Antibody substitutions against a Burkholderiales zinc-ribbon protein

The target, a zinc-ribbon domain containing protein from Burkholderiales: MSTLIDRTKWSDASRRSSGHYDAQATEYEGIRCQCRKCTRSFVFSAEEQKTTYEVEKRFVWYLPKYCKECIDGD

The starting binder, an antibody Fv: VH: EVQLLESGGGLVQPGGSLRLSCAASGFTFKHSAMSWVRQAPGKGLEWVSAISQLGGNIYYADSVKGRFTISRDNSKNTLYLQMNSLRAEDTAVYYCAKDQYMLRILDFWGQGTLVTVSS VL: DIVMTQSPDSLAVSLGERATINCKSSQSLYFDYNDDNALAWYQQKPGQPPKLLIYWADLRASGVPDRFSGSGSGTDFTLTISSLQAEDVAVYYCQQSYTRTYTFGQGTKVEIK

Numbering runs sequentially along each chain. The site is mostly loop. The heavy chain meets the target stretch from G19 to A25, the light chain reaches target Q34 and R36, and both touch the loop from F59 to K65. All structures and binding effects here are predictions, and none is measured. Each candidate is built on and compared with the reference, the best design so far.

Candidate 1. We substitute S to E at heavy-chain position 52 and D to N at light-chain position 35. The serine hydrogen-bonds to target D22, and the aspartate forms a salt bridge with target K65. With these substitutions, predicted affinity decreases. E52 reaches the backbone of target A23 but sets a negative charge beside D22, while N35 gives up the salt bridge. Repulsion is a plausible cause, though neither substitution is isolated.

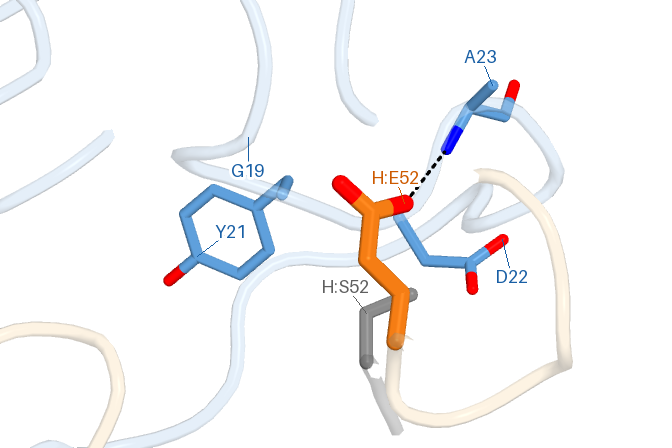
S to E at heavy-chain position 52 near target D22 and A23, with the old side chain gray, the new one orange and target residues blue. Dashes in these pictures mark polar contacts in a single prediction; the description keeps to bonds found in a majority of the models.

Candidate 2. We substitute S to R at heavy-chain position 52, the partner of target D22, and R to Y at light-chain position 60, whose backbone bonds to target Q34. So, against the reference, this variant is predicted to bind far more weakly. R52 makes a salt bridge with D22, and Y60 keeps the backbone bond. However, heavy-chain Y101, L54 and L103 lose contacts, so the new charge pair may come at its neighbours' expense.

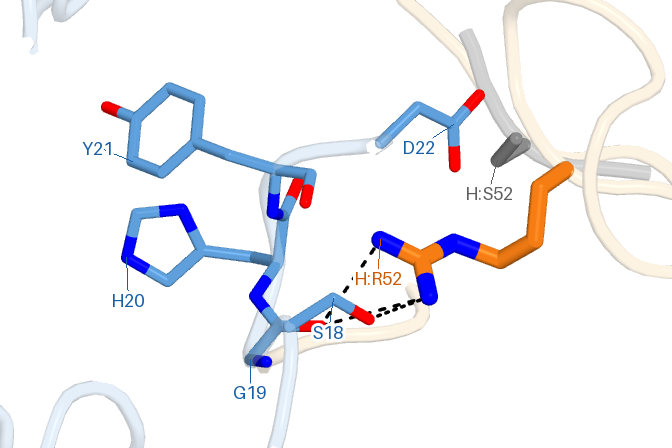
S to R at heavy-chain position 52, with target residues S18 through D22.

Candidate 3. We combine S to E at heavy-chain position 52, beside target D22, with N to G at light-chain position 34. The asparagine lies against target Y62 and L63 and hydrogen-bonds to the L63 backbone. The takeaway: predicted binding deteriorates sharply. The complex cannot be placed reliably. Since E52 still allows a defined complex in candidate 1, losing the asparagine probably adds to the damage.

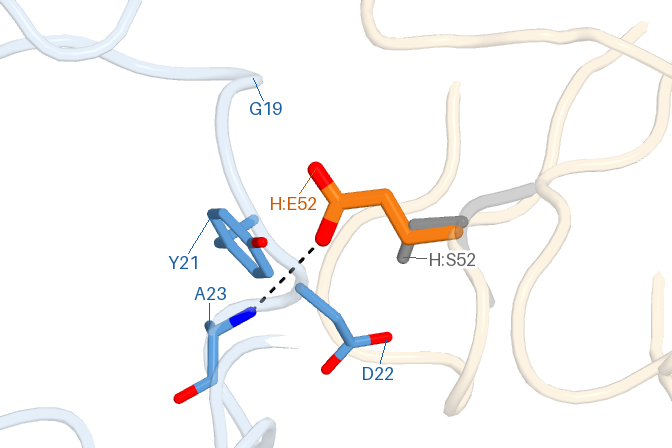
S to E at heavy-chain position 52, with target G19, Y21, D22 and A23.

Candidate 4. We substitute Y to F at heavy-chain position 101, in CDR-H3. The tyrosine rests on target H20 and W61 and hydrogen-bonds to the G19 backbone. Introducing phenylalanine leaves predicted affinity about unchanged, and the reference stands. The ring contacts survive without the hydrogen bond, suggesting that the hydroxyl contributes little.

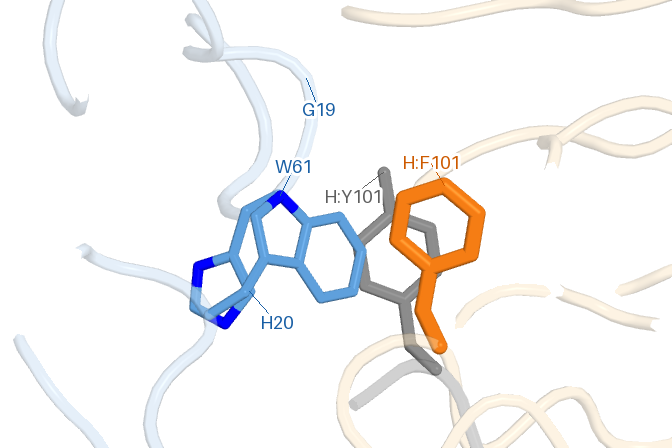
Y to F at heavy-chain position 101, with target G19, H20 and W61.

Candidate 5. We substitute R to L at light-chain position 60, in CDR-L2, where the backbone bonds to target Q34. With this substitution, affinity will probably stay put, so we keep the reference. Leucine only grazes Q34, which suggests that neither that bond nor the positive charge matters much.

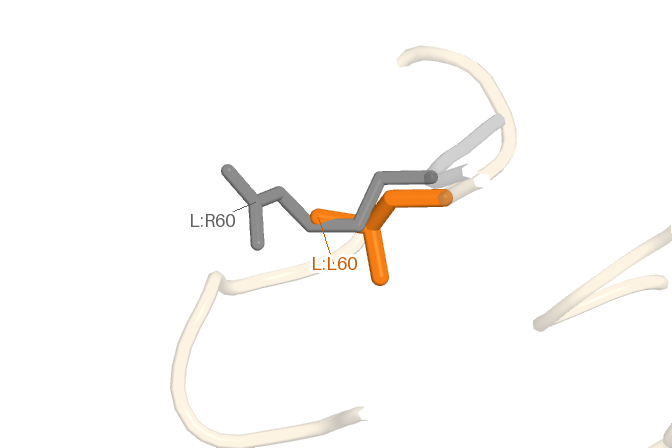
R to L at light-chain position 60, with no target residue near enough to draw.

Candidate 6. We substitute S to D at heavy-chain position 52, Q to Y at heavy-chain position 53, and D to V at light-chain position 36. The serine bonds to target D22, the glutamine hardly reaches it, and the aspartate pairs with target R36. Against the reference, the variant is expected to bind more weakly. The new tyrosine contacts target D22 and A25, but D52 brings like charges together and V36 loses the salt bridge. Those costs may outweigh the added packing.

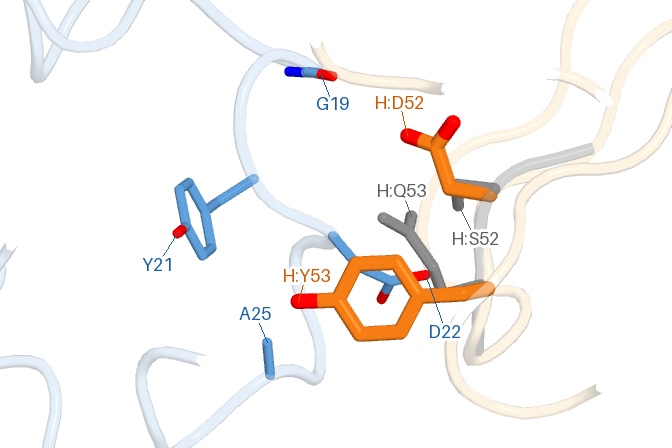
S to D and Q to Y at heavy-chain positions 52 and 53, with target G19, Y21, D22 and A25.

Candidate 7. We substitute G to Q at heavy-chain position 55, N to F at heavy-chain position 57, and D to I at light-chain position 35. The glycine backbone bonds to target D22, the asparagine brushes target Y21 through A23, and the aspartate pairs with target K65. Here, predicted binding deteriorates greatly. No dependable binding geometry emerges. Larger side chains may distort the CDR-H2 turn, but we cannot separate the three effects.

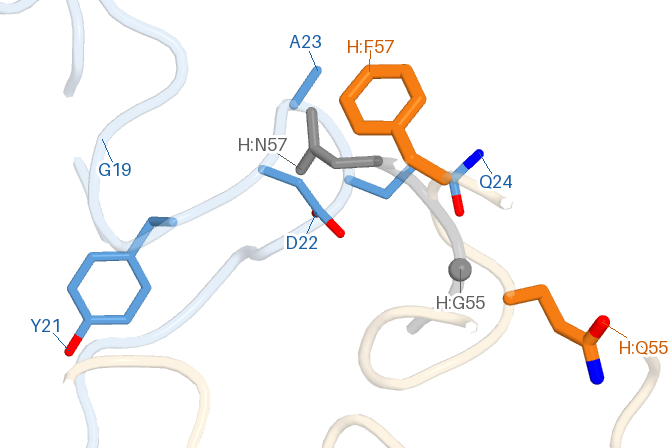
G to Q and N to F at heavy-chain positions 55 and 57, with target G19 and Y21 through Q24.

Candidate 8. We substitute G to K at heavy-chain position 56, another backbone partner of target D22. Introducing lysine greatly decreases predicted affinity and leaves the complex poorly defined. Glycine can adopt backbone angles that other residues resist, and this turn probably needs that freedom, or the space, more than a charge complementary to D22.

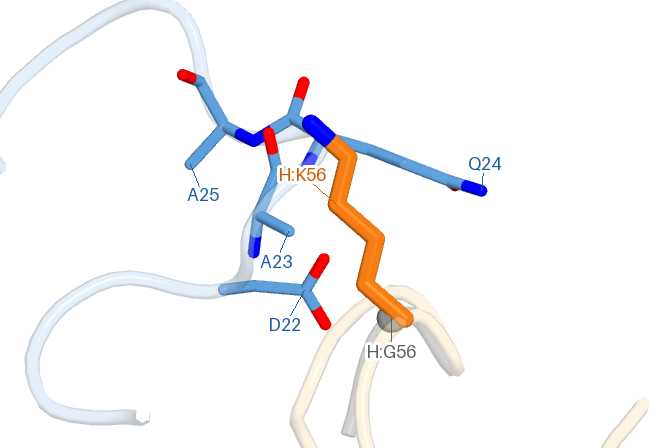
G to K at heavy-chain position 56, overlaid on the reference pose with target D22 through A25.

Candidate 9. We substitute S to R at heavy-chain position 52, G to D at heavy-chain position 56, and L to V at light-chain position 59. The first two residues bond to target D22, and the leucine lies against target R36. With these substitutions, predicted affinity drops steeply. R52 again pairs with D22 and V59 still touches R36, but D56 replaces a backbone bond with like-charge contact. This fits a need for glycine at 56, although R52 may share the blame.

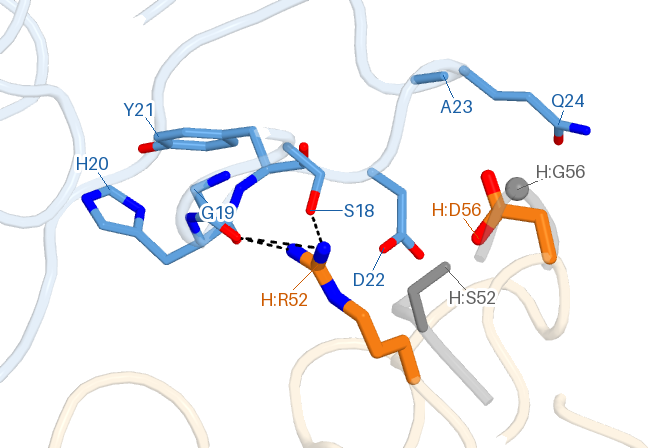
S to R and G to D at heavy-chain positions 52 and 56, with target S18 through Q24.

Candidate 10. We substitute D to S at light-chain position 36, which forms a salt bridge with target R36. So, variant and reference are predicted to bind about equally, and the reference stays. Serine hydrogen-bonds to R36, while light-chain D35 loses its backbone bond to target K65. A neutral polar partner seems sufficient here.

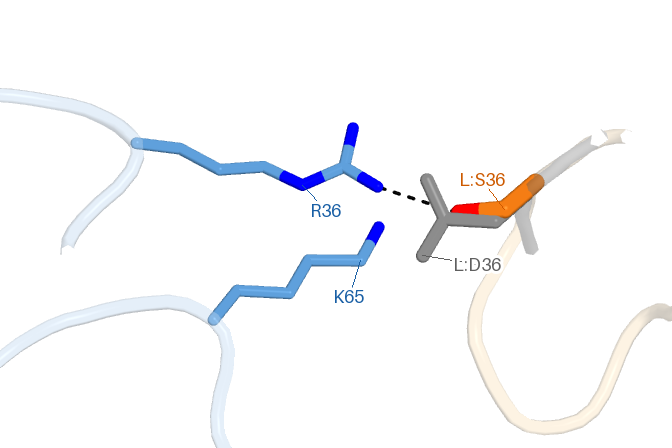
D to S at light-chain position 36, with target R36 and K65.

Candidate 11. We substitute L to M at heavy-chain position 54, R to K at heavy-chain position 104, and Y to F at light-chain position 33. The leucine covers target D22, Q24 and A25, the arginine touches target W61, and the tyrosine touches F59 and W61. The takeaway: predicted binding deteriorates. K104 and F33 keep their partners, while M54 loses Q24 and A25. That lost packing may contribute, but the cause is unresolved.

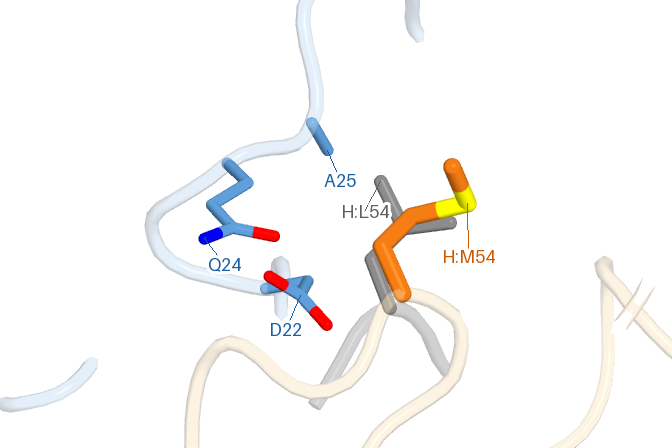
L to M at heavy-chain position 54, with target D22, Q24 and A25.

Candidate 12. We substitute M to R at heavy-chain position 102 and Y to Q at light-chain position 33. The methionine sits among target H20, I31, W61 and L63, and the tyrosine against F59 and W61. Introducing this pair increases predicted affinity, and the candidate becomes the reference. R102 hydrogen-bonds to target Y21, Q49 and Y53 while still touching I31. Q33 retains only F59, and light-chain F31 now meets W61. Arginine's greasy stem and polar tip plausibly suit this mixed surface, though the credit belongs to the pair.

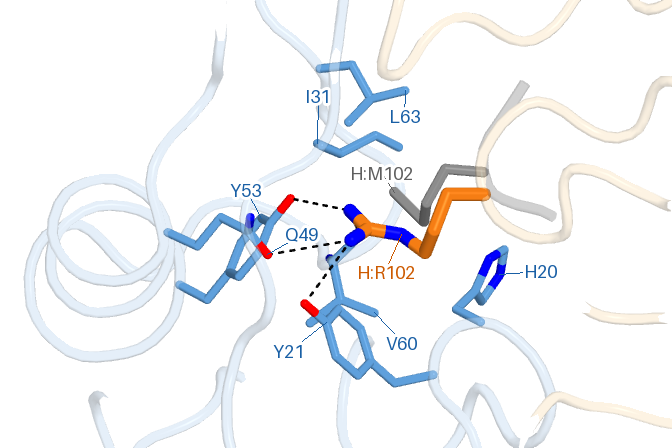
M to R at heavy-chain position 102, with target residues including Y21, I31, Q49 and Y53.

Candidate 13. We substitute S to Y at heavy-chain position 52, the hydrogen-bond partner of target D22. With this substitution, affinity will probably increase, and we adopt it as the reference. Tyrosine lies along target G19, Y21 and D22 and bonds to the G19 backbone, which heavy-chain Y101 releases. A neutral ring apparently fills this space well, without the charge that E, D or R brings.

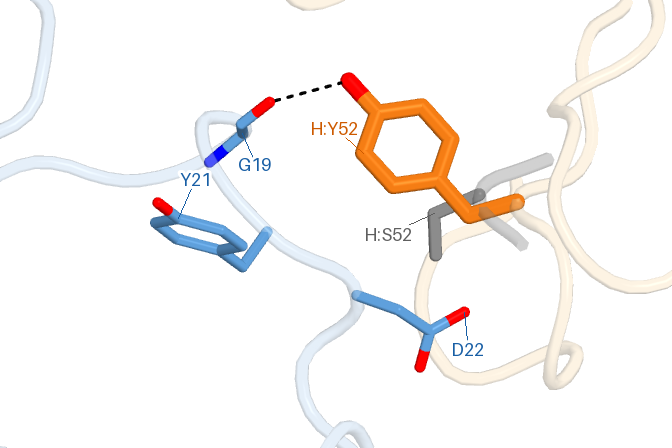
S to Y at heavy-chain position 52, with target G19, Y21 and D22.

Candidate 14. We substitute L to N at heavy-chain position 54, which covers target D22, Q24 and A25. Against the reference, predicted binding is about the same, so leucine stays. N54 adds a side-chain bond to D22 but leaves A25, and heavy-chain G55 and G56 lose their bonds to D22. Gains and losses appear to cancel.

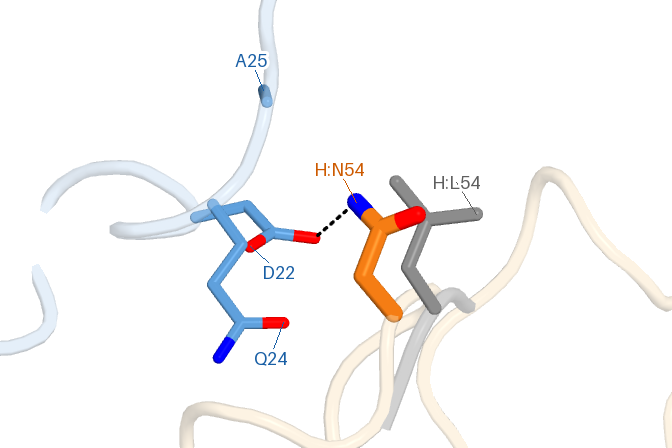
L to N at heavy-chain position 54, with target D22, Q24 and A25.

Candidate 15. We substitute T to N at heavy-chain position 28, D to E at light-chain position 32, and Q to V at light-chain position 33. Only the glutamine has a steady contact, with target F59. The takeaway: predicted binding improves, and all three are carried forward. V33 nestles against target F59, W61 and Y62, while N28 and E32 make no lasting contact. Hydrophobic packing is the likeliest explanation, although valine is not tested alone. The gain comes despite light-chain D35 losing its salt bridge to target K65.

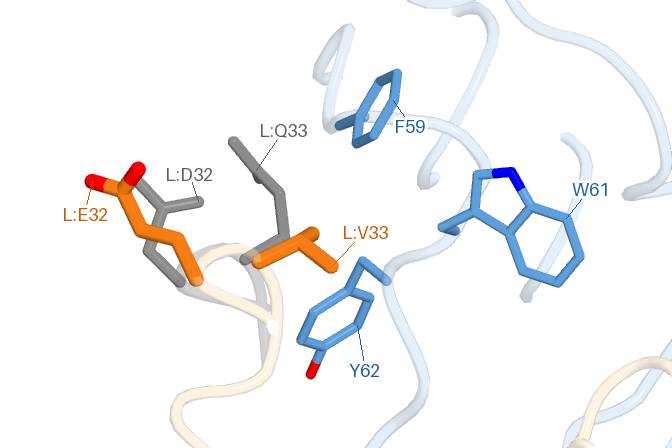
D to E and Q to V at light-chain positions 32 and 33, with target F59, W61 and Y62.

Candidate 16. We substitute L to N at heavy-chain position 54, Q to R at heavy-chain position 100, and D to S at light-chain position 35. The leucine covers target D22, Q24 and A25, the glutamine has no steady partner, and the aspartate's backbone bonds to target K65. Introducing these leaves predicted affinity essentially unchanged, and the reference holds. R100 reaches the backbone of target R32, N54 bonds to D22, and S35 keeps the K65 bond. Heavy-chain Q53 and G55 release D22, perhaps offsetting the gains.

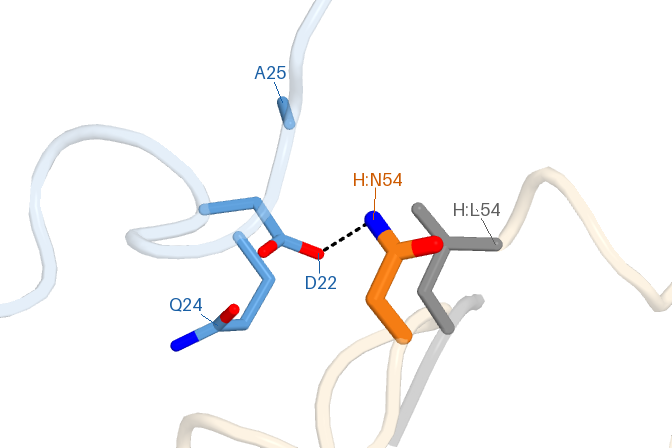
L to N at heavy-chain position 54, alongside target D22, Q24 and A25.

Candidate 17. We substitute L to N at heavy-chain position 54, over target D22, Q24 and A25, and Q to R at heavy-chain position 100, which lacks a steady contact. With this pair, affinity will probably stay put, and the reference is retained. N54 again bonds to D22 and R100 to the target R32 backbone, while several CDR-H2 backbone bonds disappear. Comparison with candidate 16 suggests that the charge at light-chain position 35 matters little.

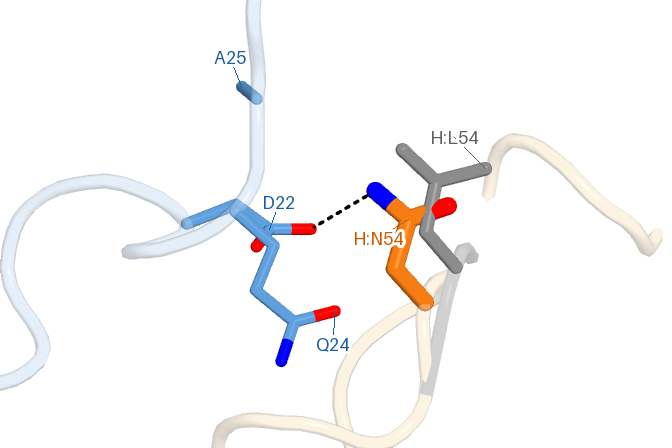
L to N at heavy-chain position 54, shown with target D22, Q24 and A25.

The best design is candidate 15, with a confidently modelled interface and far better predicted binding than the start. It carries heavy-chain N28, Y52 and R102 and light-chain E32 and V33.

Its sequence: VH: EVQLLESGGGLVQPGGSLRLSCAASGFNFKHSAMSWVRQAPGKGLEWVSAIYQLGGNIYYADSVKGRFTISRDNSKNTLYLQMNSLRAEDTAVYYCAKDQYRLRILDFWGQGTLVTVSS VL: DIVMTQSPDSLAVSLGERATINCKSSQSLYFEVNDDNALAWYQQKPGQPPKLLIYWADLRASGVPDRFSGSGSGTDFTLTISSLQAEDVAVYYCQQSYTRTYTFGQGTKVEIK

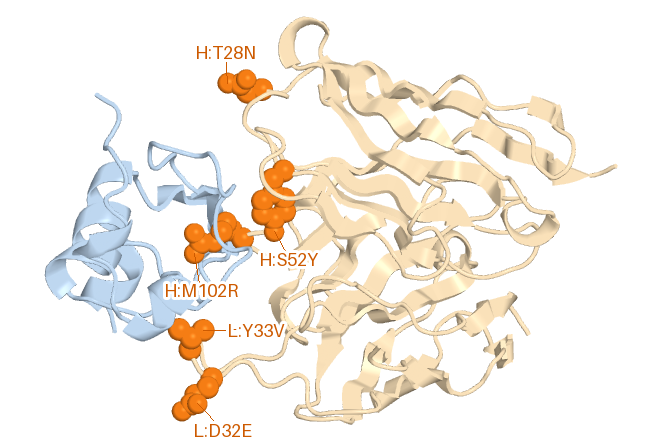
The final complex, with the target pale blue, the binder pale orange and side chains that differ from the start as orange spheres.

What does this target want? Around target D22, the predictions favor backbone hydrogen bonds from CDR-H2, with glycine kept at heavy-chain position 56 and probably 55, and tyrosine at 52. Heavy-chain position 54 accepts leucine or asparagine, and 101 accepts tyrosine or phenylalanine in the starting design. The favored designs place arginine at heavy-chain position 102, reaching target Y21 and Y53. Along the target loop from F59 to L63, they use a compact hydrophobic residue at light-chain position 33 and keep asparagine at 34. Charges at light-chain positions 35, 36 and 60 appear dispensable.

The predictions argue against replacing heavy-chain G56, and every candidate with a charge at heavy-chain position 52 fares worse, although always alongside other substitutions. Above all, they favor judging a new salt bridge or hydrogen bond together with the contacts it displaces.